A computed minibinder for a bacterial fumarylacetoacetate hydrolase family protein: design review

The target was a fumarylacetoacetate hydrolase family protein from Eubacteriales, and the sequence used here may be one domain of it.

Target sequence: MRLVTYEIEHKSGLGVISKDGRWIYPLTSLDMDYKTMQELIENISDSEKQLLDYASGQDPYKIKGAAPMEEVCLKAPIPYPKQDVICLGVNYMAHAEESARYKKEEFNGERPFAIYFSKRVNRATAPGEGIPSHQDIVKDLDYEAELAVIIGREASHVPASQVKDYIFGYTIINDVSARTLQTQHKQWYFGKGLDGFLPMGPCIATVDELQYPPHVQIQSRVNGELRQDSNTRLLIFDIDHIVSELSQGMTLKAGTIIATGTPAGVGMGFNPPRFLKPGDVVECTIEGIGTIANKVMD

Starting minibinder sequence: MAALLRARRAVQKKLRVVEKKFRAAMAVSIELRDSSPEEDRRGFENAMRVFRPVMKLLRQNNRLKRQIERLRRQ

Every structure and every binding outcome described here was computed, and none was measured in the laboratory.

For this binder, Val54Tyr was predicted to be binding-neutral, so the starting design remained the incumbent. Position 54 lies on the binder's second helix, where Val54 made only slight contact with the target's Ser47. The new Tyr54 packed against that serine and hydrogen-bonded to the target's Ser45. Elsewhere, the binder's Ser29 gained a backbone hydrogen bond to the target's Tyr54, while binder residues Phe51 and Leu58 lost their packing on the target's Ser47 and Ser45, respectively. The gains and losses may simply have offset each other.

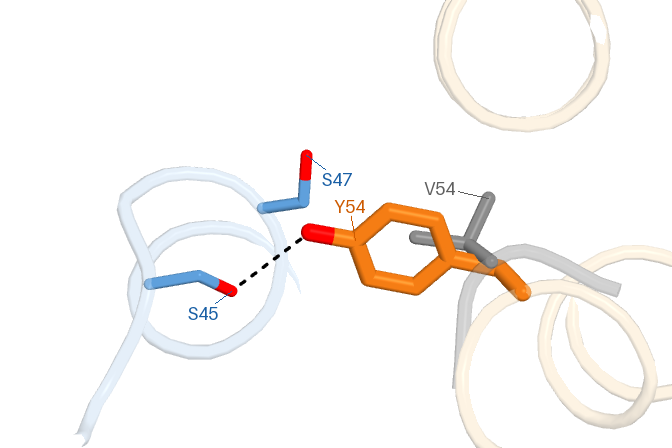
Close-up of Val54Tyr, with the old side chain in gray, the new one in orange, and the target's Ser45 and Ser47 in blue. These views use one predicted model apiece and draw its polar contacts as dashes; the discussion ignores those that don't recur across predictions.

Ser29Met, when placed in the incumbent, was predicted to shift binding unfavorably by a large margin, and it was not carried forward. Ser29 sits on the binder's first helix, where it hydrogen-bonded to the target's Tyr54 and packed against it. The model could not place the methionine mutant reliably against the target, so its new contacts are unknown. Methionine is much larger than serine, and a likely reason is that this position has little room for the extra bulk.

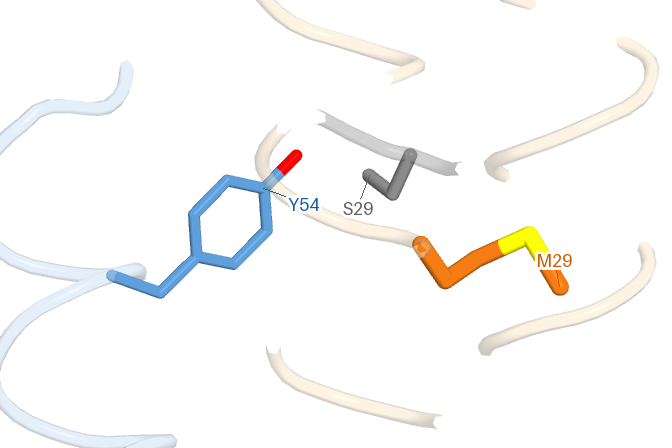
Close-up of Ser29Met near the target's Tyr54, with the mutant laid onto the earlier design's pose.

The binder with Glu19Tyr was predicted to underperform the incumbent by a wide margin, and the replacement was dropped. Glu19, on the first helix, hydrogen-bonded to the target's Ser47 and packed against it. With tyrosine there, no trustworthy placement emerged, so it cannot be said what the new side chain would touch. The replacement removed a negative charge and introduced a bulky aromatic ring, and losing the charge may have been part of the problem.

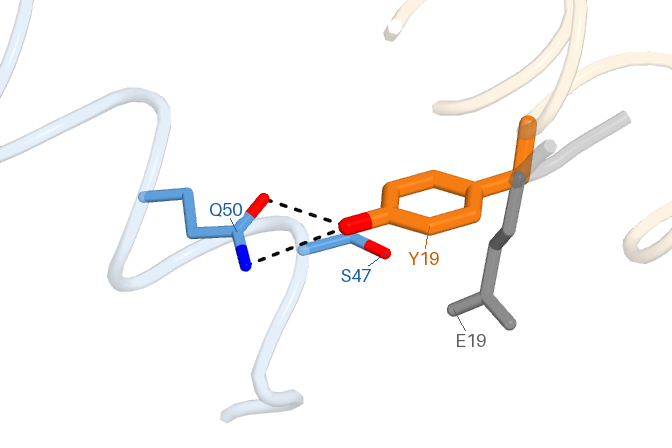
Close-up of Glu19Tyr, with the target's Ser47 and Gln50 drawn.

For this binder, Met55Arg was predicted to help binding, and the mutant became the new incumbent. Met55, on the second helix, had packed against the target's Met32 and Glu48. Arg55 instead hydrogen-bonded to the backbone of the target's Asp31, packed against that residue, and formed salt bridges with the target's Asp33 and Glu48. This part of the target is rich in acidic side chains, so a positive charge probably suited it better than methionine's neutral, apolar chain.

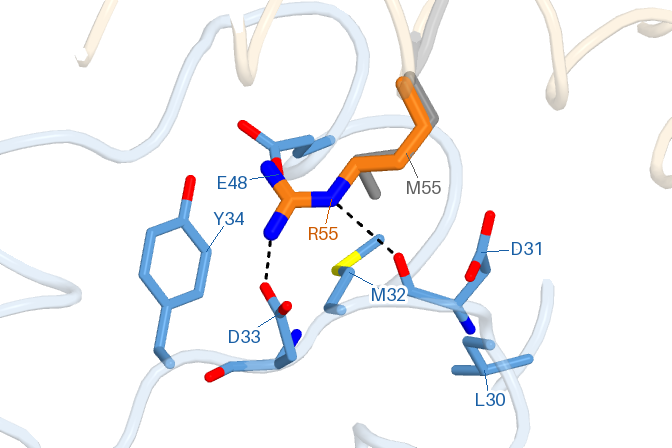
Close-up of Met55Arg, with the target's Leu30, Asp31, Met32, Asp33, Tyr34 and Glu48 drawn.

Met26Trp, when placed in the incumbent, was predicted to shift binding strongly in the wrong direction, so the Met55Arg design stayed in place. Met26, on the first helix, packed against the target's Leu51 and Tyr54. The tryptophan mutant had no dependable predicted pose, which leaves its contacts unresolved. Tryptophan is apolar enough for such surroundings but considerably larger than methionine, so size is the more likely difficulty.

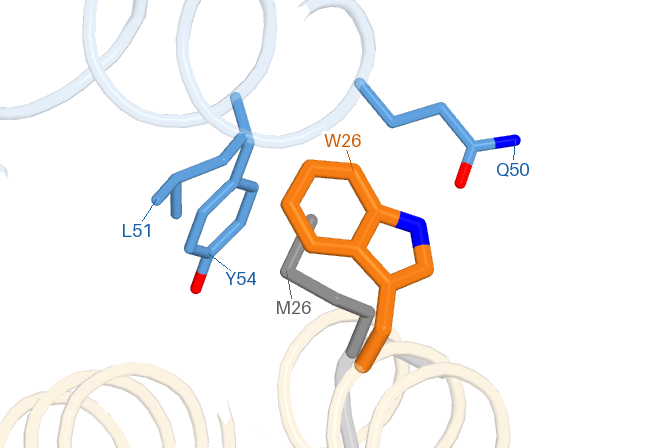
Close-up of Met26Trp, with the target's Gln50, Leu51 and Tyr54 drawn.

The binder with Asp40Glu was predicted to match the incumbent, which was therefore kept. Asp40, on the second helix, formed a salt bridge with the target's Lys62, and Glu40 formed the same one. Around it, the binder's Met26 gained packing on the target's Gln50, Phe44 gained packing on Ala55, and Arg55 gained a salt bridge with Asp31. Against that, the binder's Ser29 lost its hydrogen bond to the target's Tyr54, and Phe51 lost its packing on Ser47. Both side chains carry a negative charge, which plausibly explains why the exchange was tolerated.

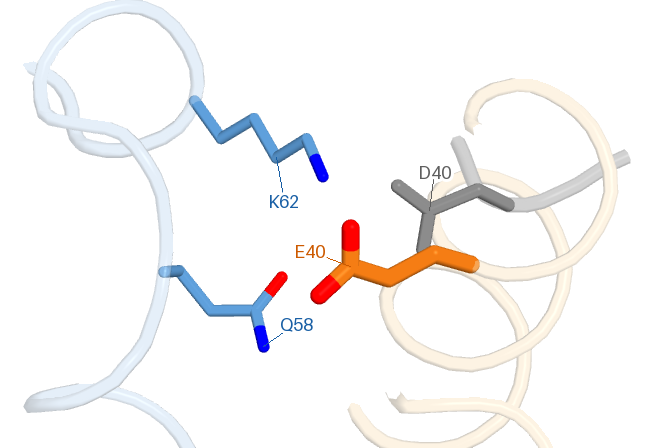
Close-up of Asp40Glu, with the target's Gln58 and Lys62 drawn.

For this binder, Arg59Trp was predicted to hinder binding, and it was not kept. In the incumbent, Arg59 on the second helix formed salt bridges with the target's Asp31 and Asp33. Trp59 found no lasting contact with the target. Tryptophan carries no charge with which to answer two aspartates, and the loss of those ionic contacts is the likely reason for the setback.

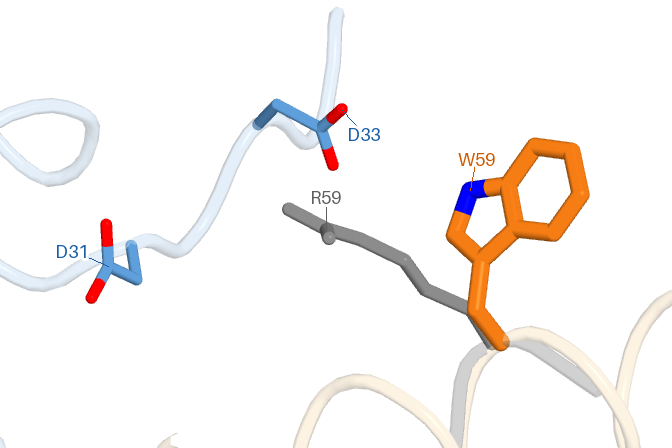
Close-up of Arg59Trp, with the target's Asp31 and Asp33 drawn.

Glu19Arg, when placed in the incumbent, was predicted to shift binding unfavorably, and the incumbent was unchanged. Arg19 kept the hydrogen bond to the target's Ser47 but lost the packing that Glu19 had made there. The binder's Phe22 also lost its packing on Ser47. Elsewhere, the binder's Asp40 came close to the like-charged Asp59 of the target, while the binder's Ala47 gained packing on the target's Tyr54. Because the hydrogen bond survived, it cannot account for the result. Neither replacement tried at position 19 retained glutamate's negative charge, which may matter here.

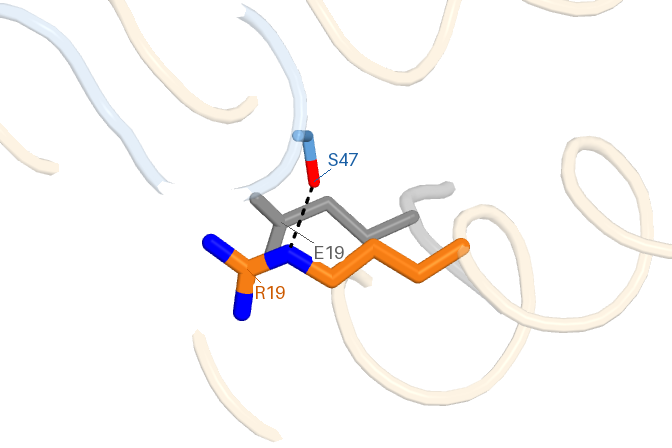
Close-up of Glu19Arg, with the target's Ser47 drawn.

The binder with Met26Glu was predicted to underperform the incumbent by a wide margin, and methionine was retained. As before, Met26 packed against the target's Leu51 and Tyr54. The glutamate mutant yielded no pose that could be relied on, so its contacts cannot be described. A charged side chain is a poor partner for a leucine and an aromatic ring, and that mismatch probably contributed.

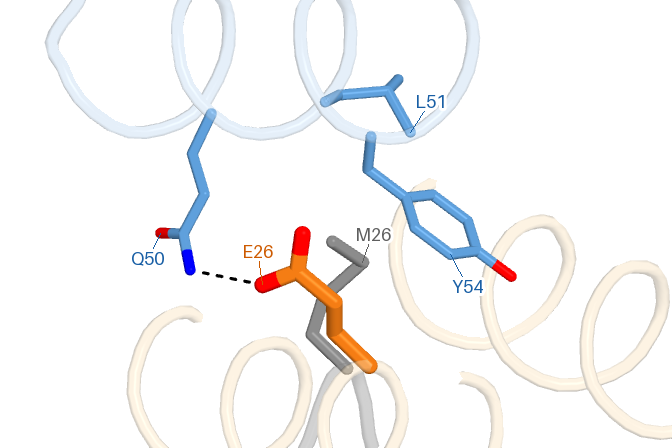
Close-up of Met26Glu, with the target's Gln50, Leu51 and Tyr54 drawn.

For this binder, Ser29Gly was predicted to help binding greatly, and the mutant became the new incumbent, now carrying Met55Arg and Ser29Gly. Ser29 had hydrogen-bonded to the target's Tyr54 and packed against it, whereas Gly29 made only marginal contact with that tyrosine. Elsewhere, the binder's Met26 gained packing on the target's Gln50, Phe44 gained packing on Ala55, and Arg55 gained a salt bridge with Asp31, while Phe51 lost its packing on Met32. These modest changes do not fully explain so large an effect, particularly since glycine usually weakens a helix. Taken with the methionine result, it suggests that the position favors minimal bulk.

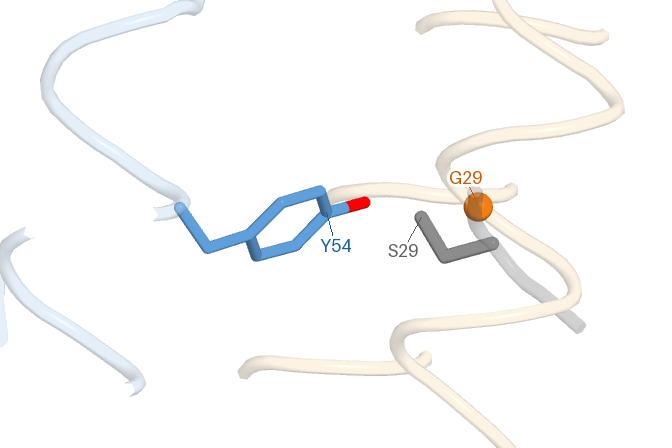
Close-up of Ser29Gly, with the target's Tyr54 drawn.

Phe44Leu, when placed in the incumbent, was predicted to shift binding strongly for the worse, and it was rejected. Phe44, on the second helix, packed against the target's Tyr54, Ala55, Gln58, Lys62 and Ile63. Leu44 still reached Tyr54, Gln58 and Lys62 but lost Ala55 and Ile63. Leucine is apolar too, so the shortfall probably came from its smaller size and the absence of an aromatic ring.

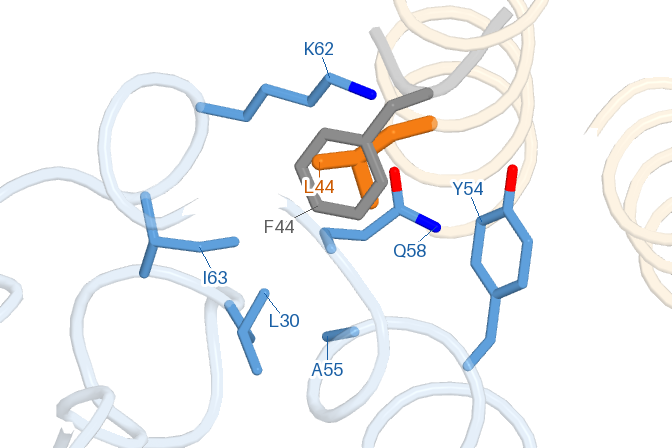
Close-up of Phe44Leu, with the target's Leu30, Tyr54, Ala55, Gln58, Lys62 and Ile63 drawn.

The binder with Met26Leu was predicted to outbind the incumbent, and it took over that role, with Met55Arg and Ser29Gly still in place. Leu26 packed against the target's Gln50 and Tyr54, just as Met26 had. The differences lay elsewhere: the binder's Phe44 gained a backbone hydrogen bond to the target's Tyr54, Phe51 gained packing on Met32, and Asn62 gained packing on Asn43. The contacts at position 26 itself do not explain the improvement, though leucine clearly preserved the apolar character and moderate size found there before.

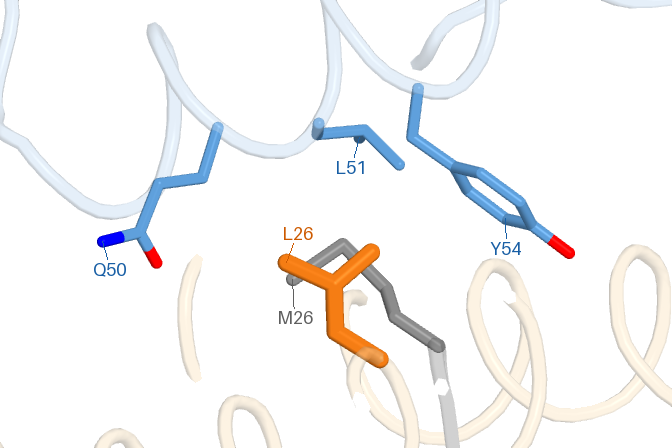
Close-up of Met26Leu, with the target's Gln50, Leu51 and Tyr54 drawn.

For this binder, Asp40Ser was predicted to hinder binding severely, so aspartate stayed. Asp40 formed a salt bridge with the target's Lys62. The serine mutant could not be positioned with any certainty, but an uncharged serine cannot form that salt bridge. Since glutamate had been tolerated here, the missing negative charge is the likeliest cause.

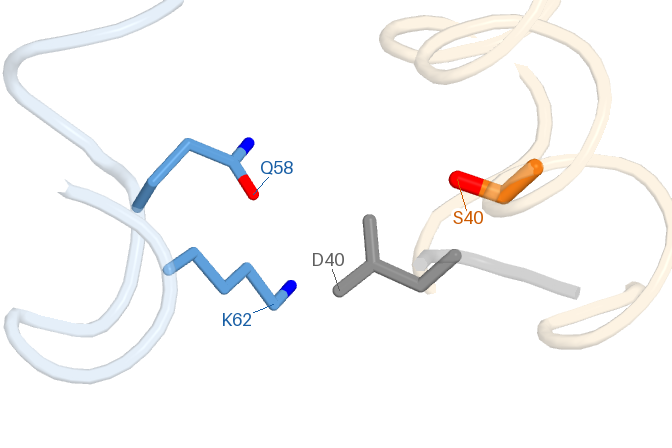
Close-up of Asp40Ser near the target's Gln58 and Lys62, with the mutant laid onto the earlier design's pose.

Phe44Val, when placed in the incumbent, was predicted to shift binding unfavorably by a large margin, and phenylalanine was kept. Phe44 packed against the target's Tyr54, Ala55, Gln58, Lys62 and Ile63, and its backbone hydrogen-bonded to Tyr54. The model gave no reliable placement for the valine mutant. Valine is smaller still than leucine and likewise lacks a ring, so it probably could not fill the space that phenylalanine occupied.

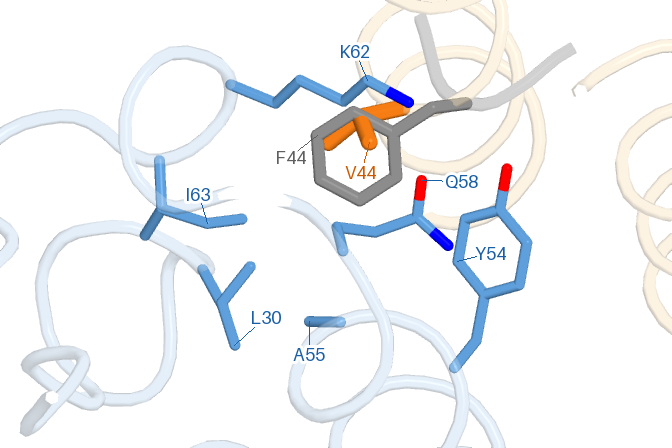
Close-up of Phe44Val, with the target's Leu30, Tyr54, Ala55, Gln58, Lys62 and Ile63 drawn.

The binder with Phe51Asn was predicted to underperform the incumbent by a wide margin, and it was not adopted. Phe51, on the second helix, packed against the target's Asp31, Met32, Glu48 and Leu51. Asn51 made only faint contact with Leu30 and Leu51. The binder's Arg55 gained packing on the target's Met32 and a salt bridge with Glu48, and Arg59 gained a salt bridge with Asp31. However, Phe44 lost its packing on Ala55, and Met48 lost its packing on Leu51. Asparagine is small and polar, and the added ionic contacts apparently did not make up for the apolar packing lost.

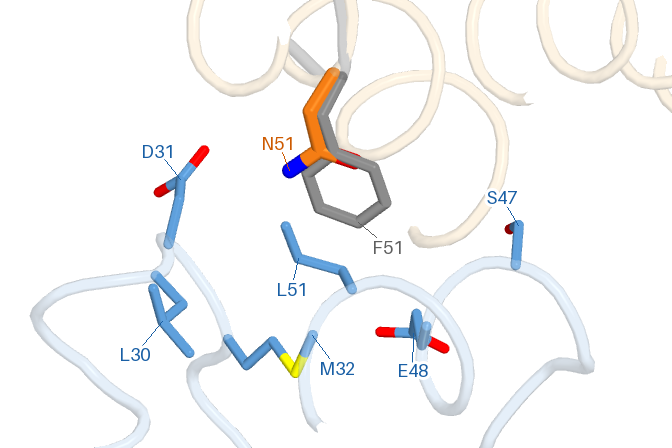
Close-up of Phe51Asn, with the target's Leu30, Asp31, Met32, Ser47, Glu48 and Leu51 drawn.

For this binder, Arg33Met was predicted to be binding-neutral, and the incumbent was retained. Arg33, on the first helix, packed against the target's Tyr54, and Met33 did the same while also reaching Gly57. The binder's Arg55 gained salt bridges with the target's Asp33 and Glu48 but lost its packing on Asp31. Arg33 had no ionic partner on the target, which may be why its charge could be given up at no predicted cost.

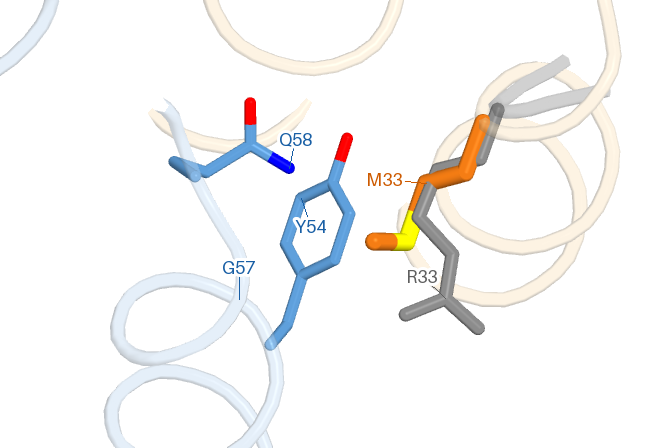
Close-up of Arg33Met, with the target's Tyr54, Gly57 and Gln58 drawn.

The overall best design was therefore the incumbent carrying Met55Arg/Ser29Gly/Met26Leu, predicted to bind far better than the starting design.

Final minibinder sequence: MAALLRARRAVQKKLRVVEKKFRAALAVGIELRDSSPEEDRRGFENAMRVFRPVRKLLRQNNRLKRQIERLRRQ

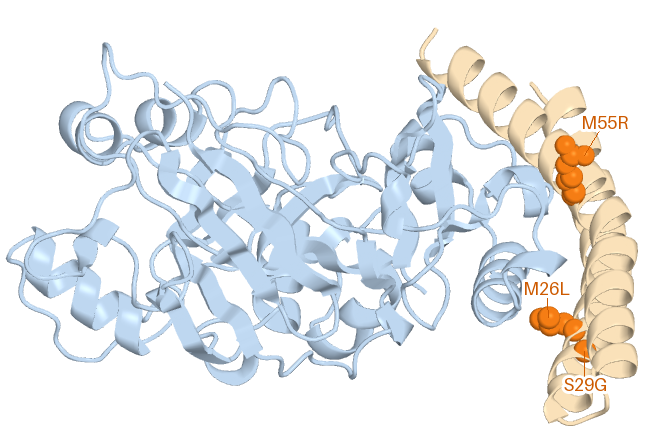
The whole final complex, with the target in pale blue, the binder in pale orange, and the side chains that differ from the start shown as orange spheres.

The predictions favored a binder that met this target with two helices of different character. On the first helix, position 26 called for a moderate apolar side chain facing the target's Gln50 and Tyr54: leucine did better than methionine, while bulky tryptophan and charged glutamate both fared badly. Position 29, beside the target's Tyr54, favored the least bulk, with glycine ahead of serine and methionine far behind. Glutamate remained the best choice tested at position 19, near the target's Ser47, although the reason is less certain.

On the second helix, phenylalanine was favored at positions 44 and 51. At 44, leucine and valine were both poor substitutes for the ring that packed around the target's Tyr54 and Ile63; at 51, only asparagine was tried, so other apolar side chains remain open. Position 40 needed a negative charge to pair with the target's Lys62, and aspartate and glutamate served equally well. Arginine was favored at 55 and 59, facing the target's acidic stretch around Asp31 and Asp33. Positions 33 and 54 appeared tolerant, each accepting the one replacement tried without a predicted gain or loss.

What the predictions advise against is extra bulk at 29, charge or a large ring at 26, a smaller side chain at 44, a small polar one at 51, and loss of charge at 40 or 59. Several other contacts in the final model, including those of the binder's Phe22, Ile30, Met48, Leu58 and Lys65, were never tested by replacement, so their importance remains an open question.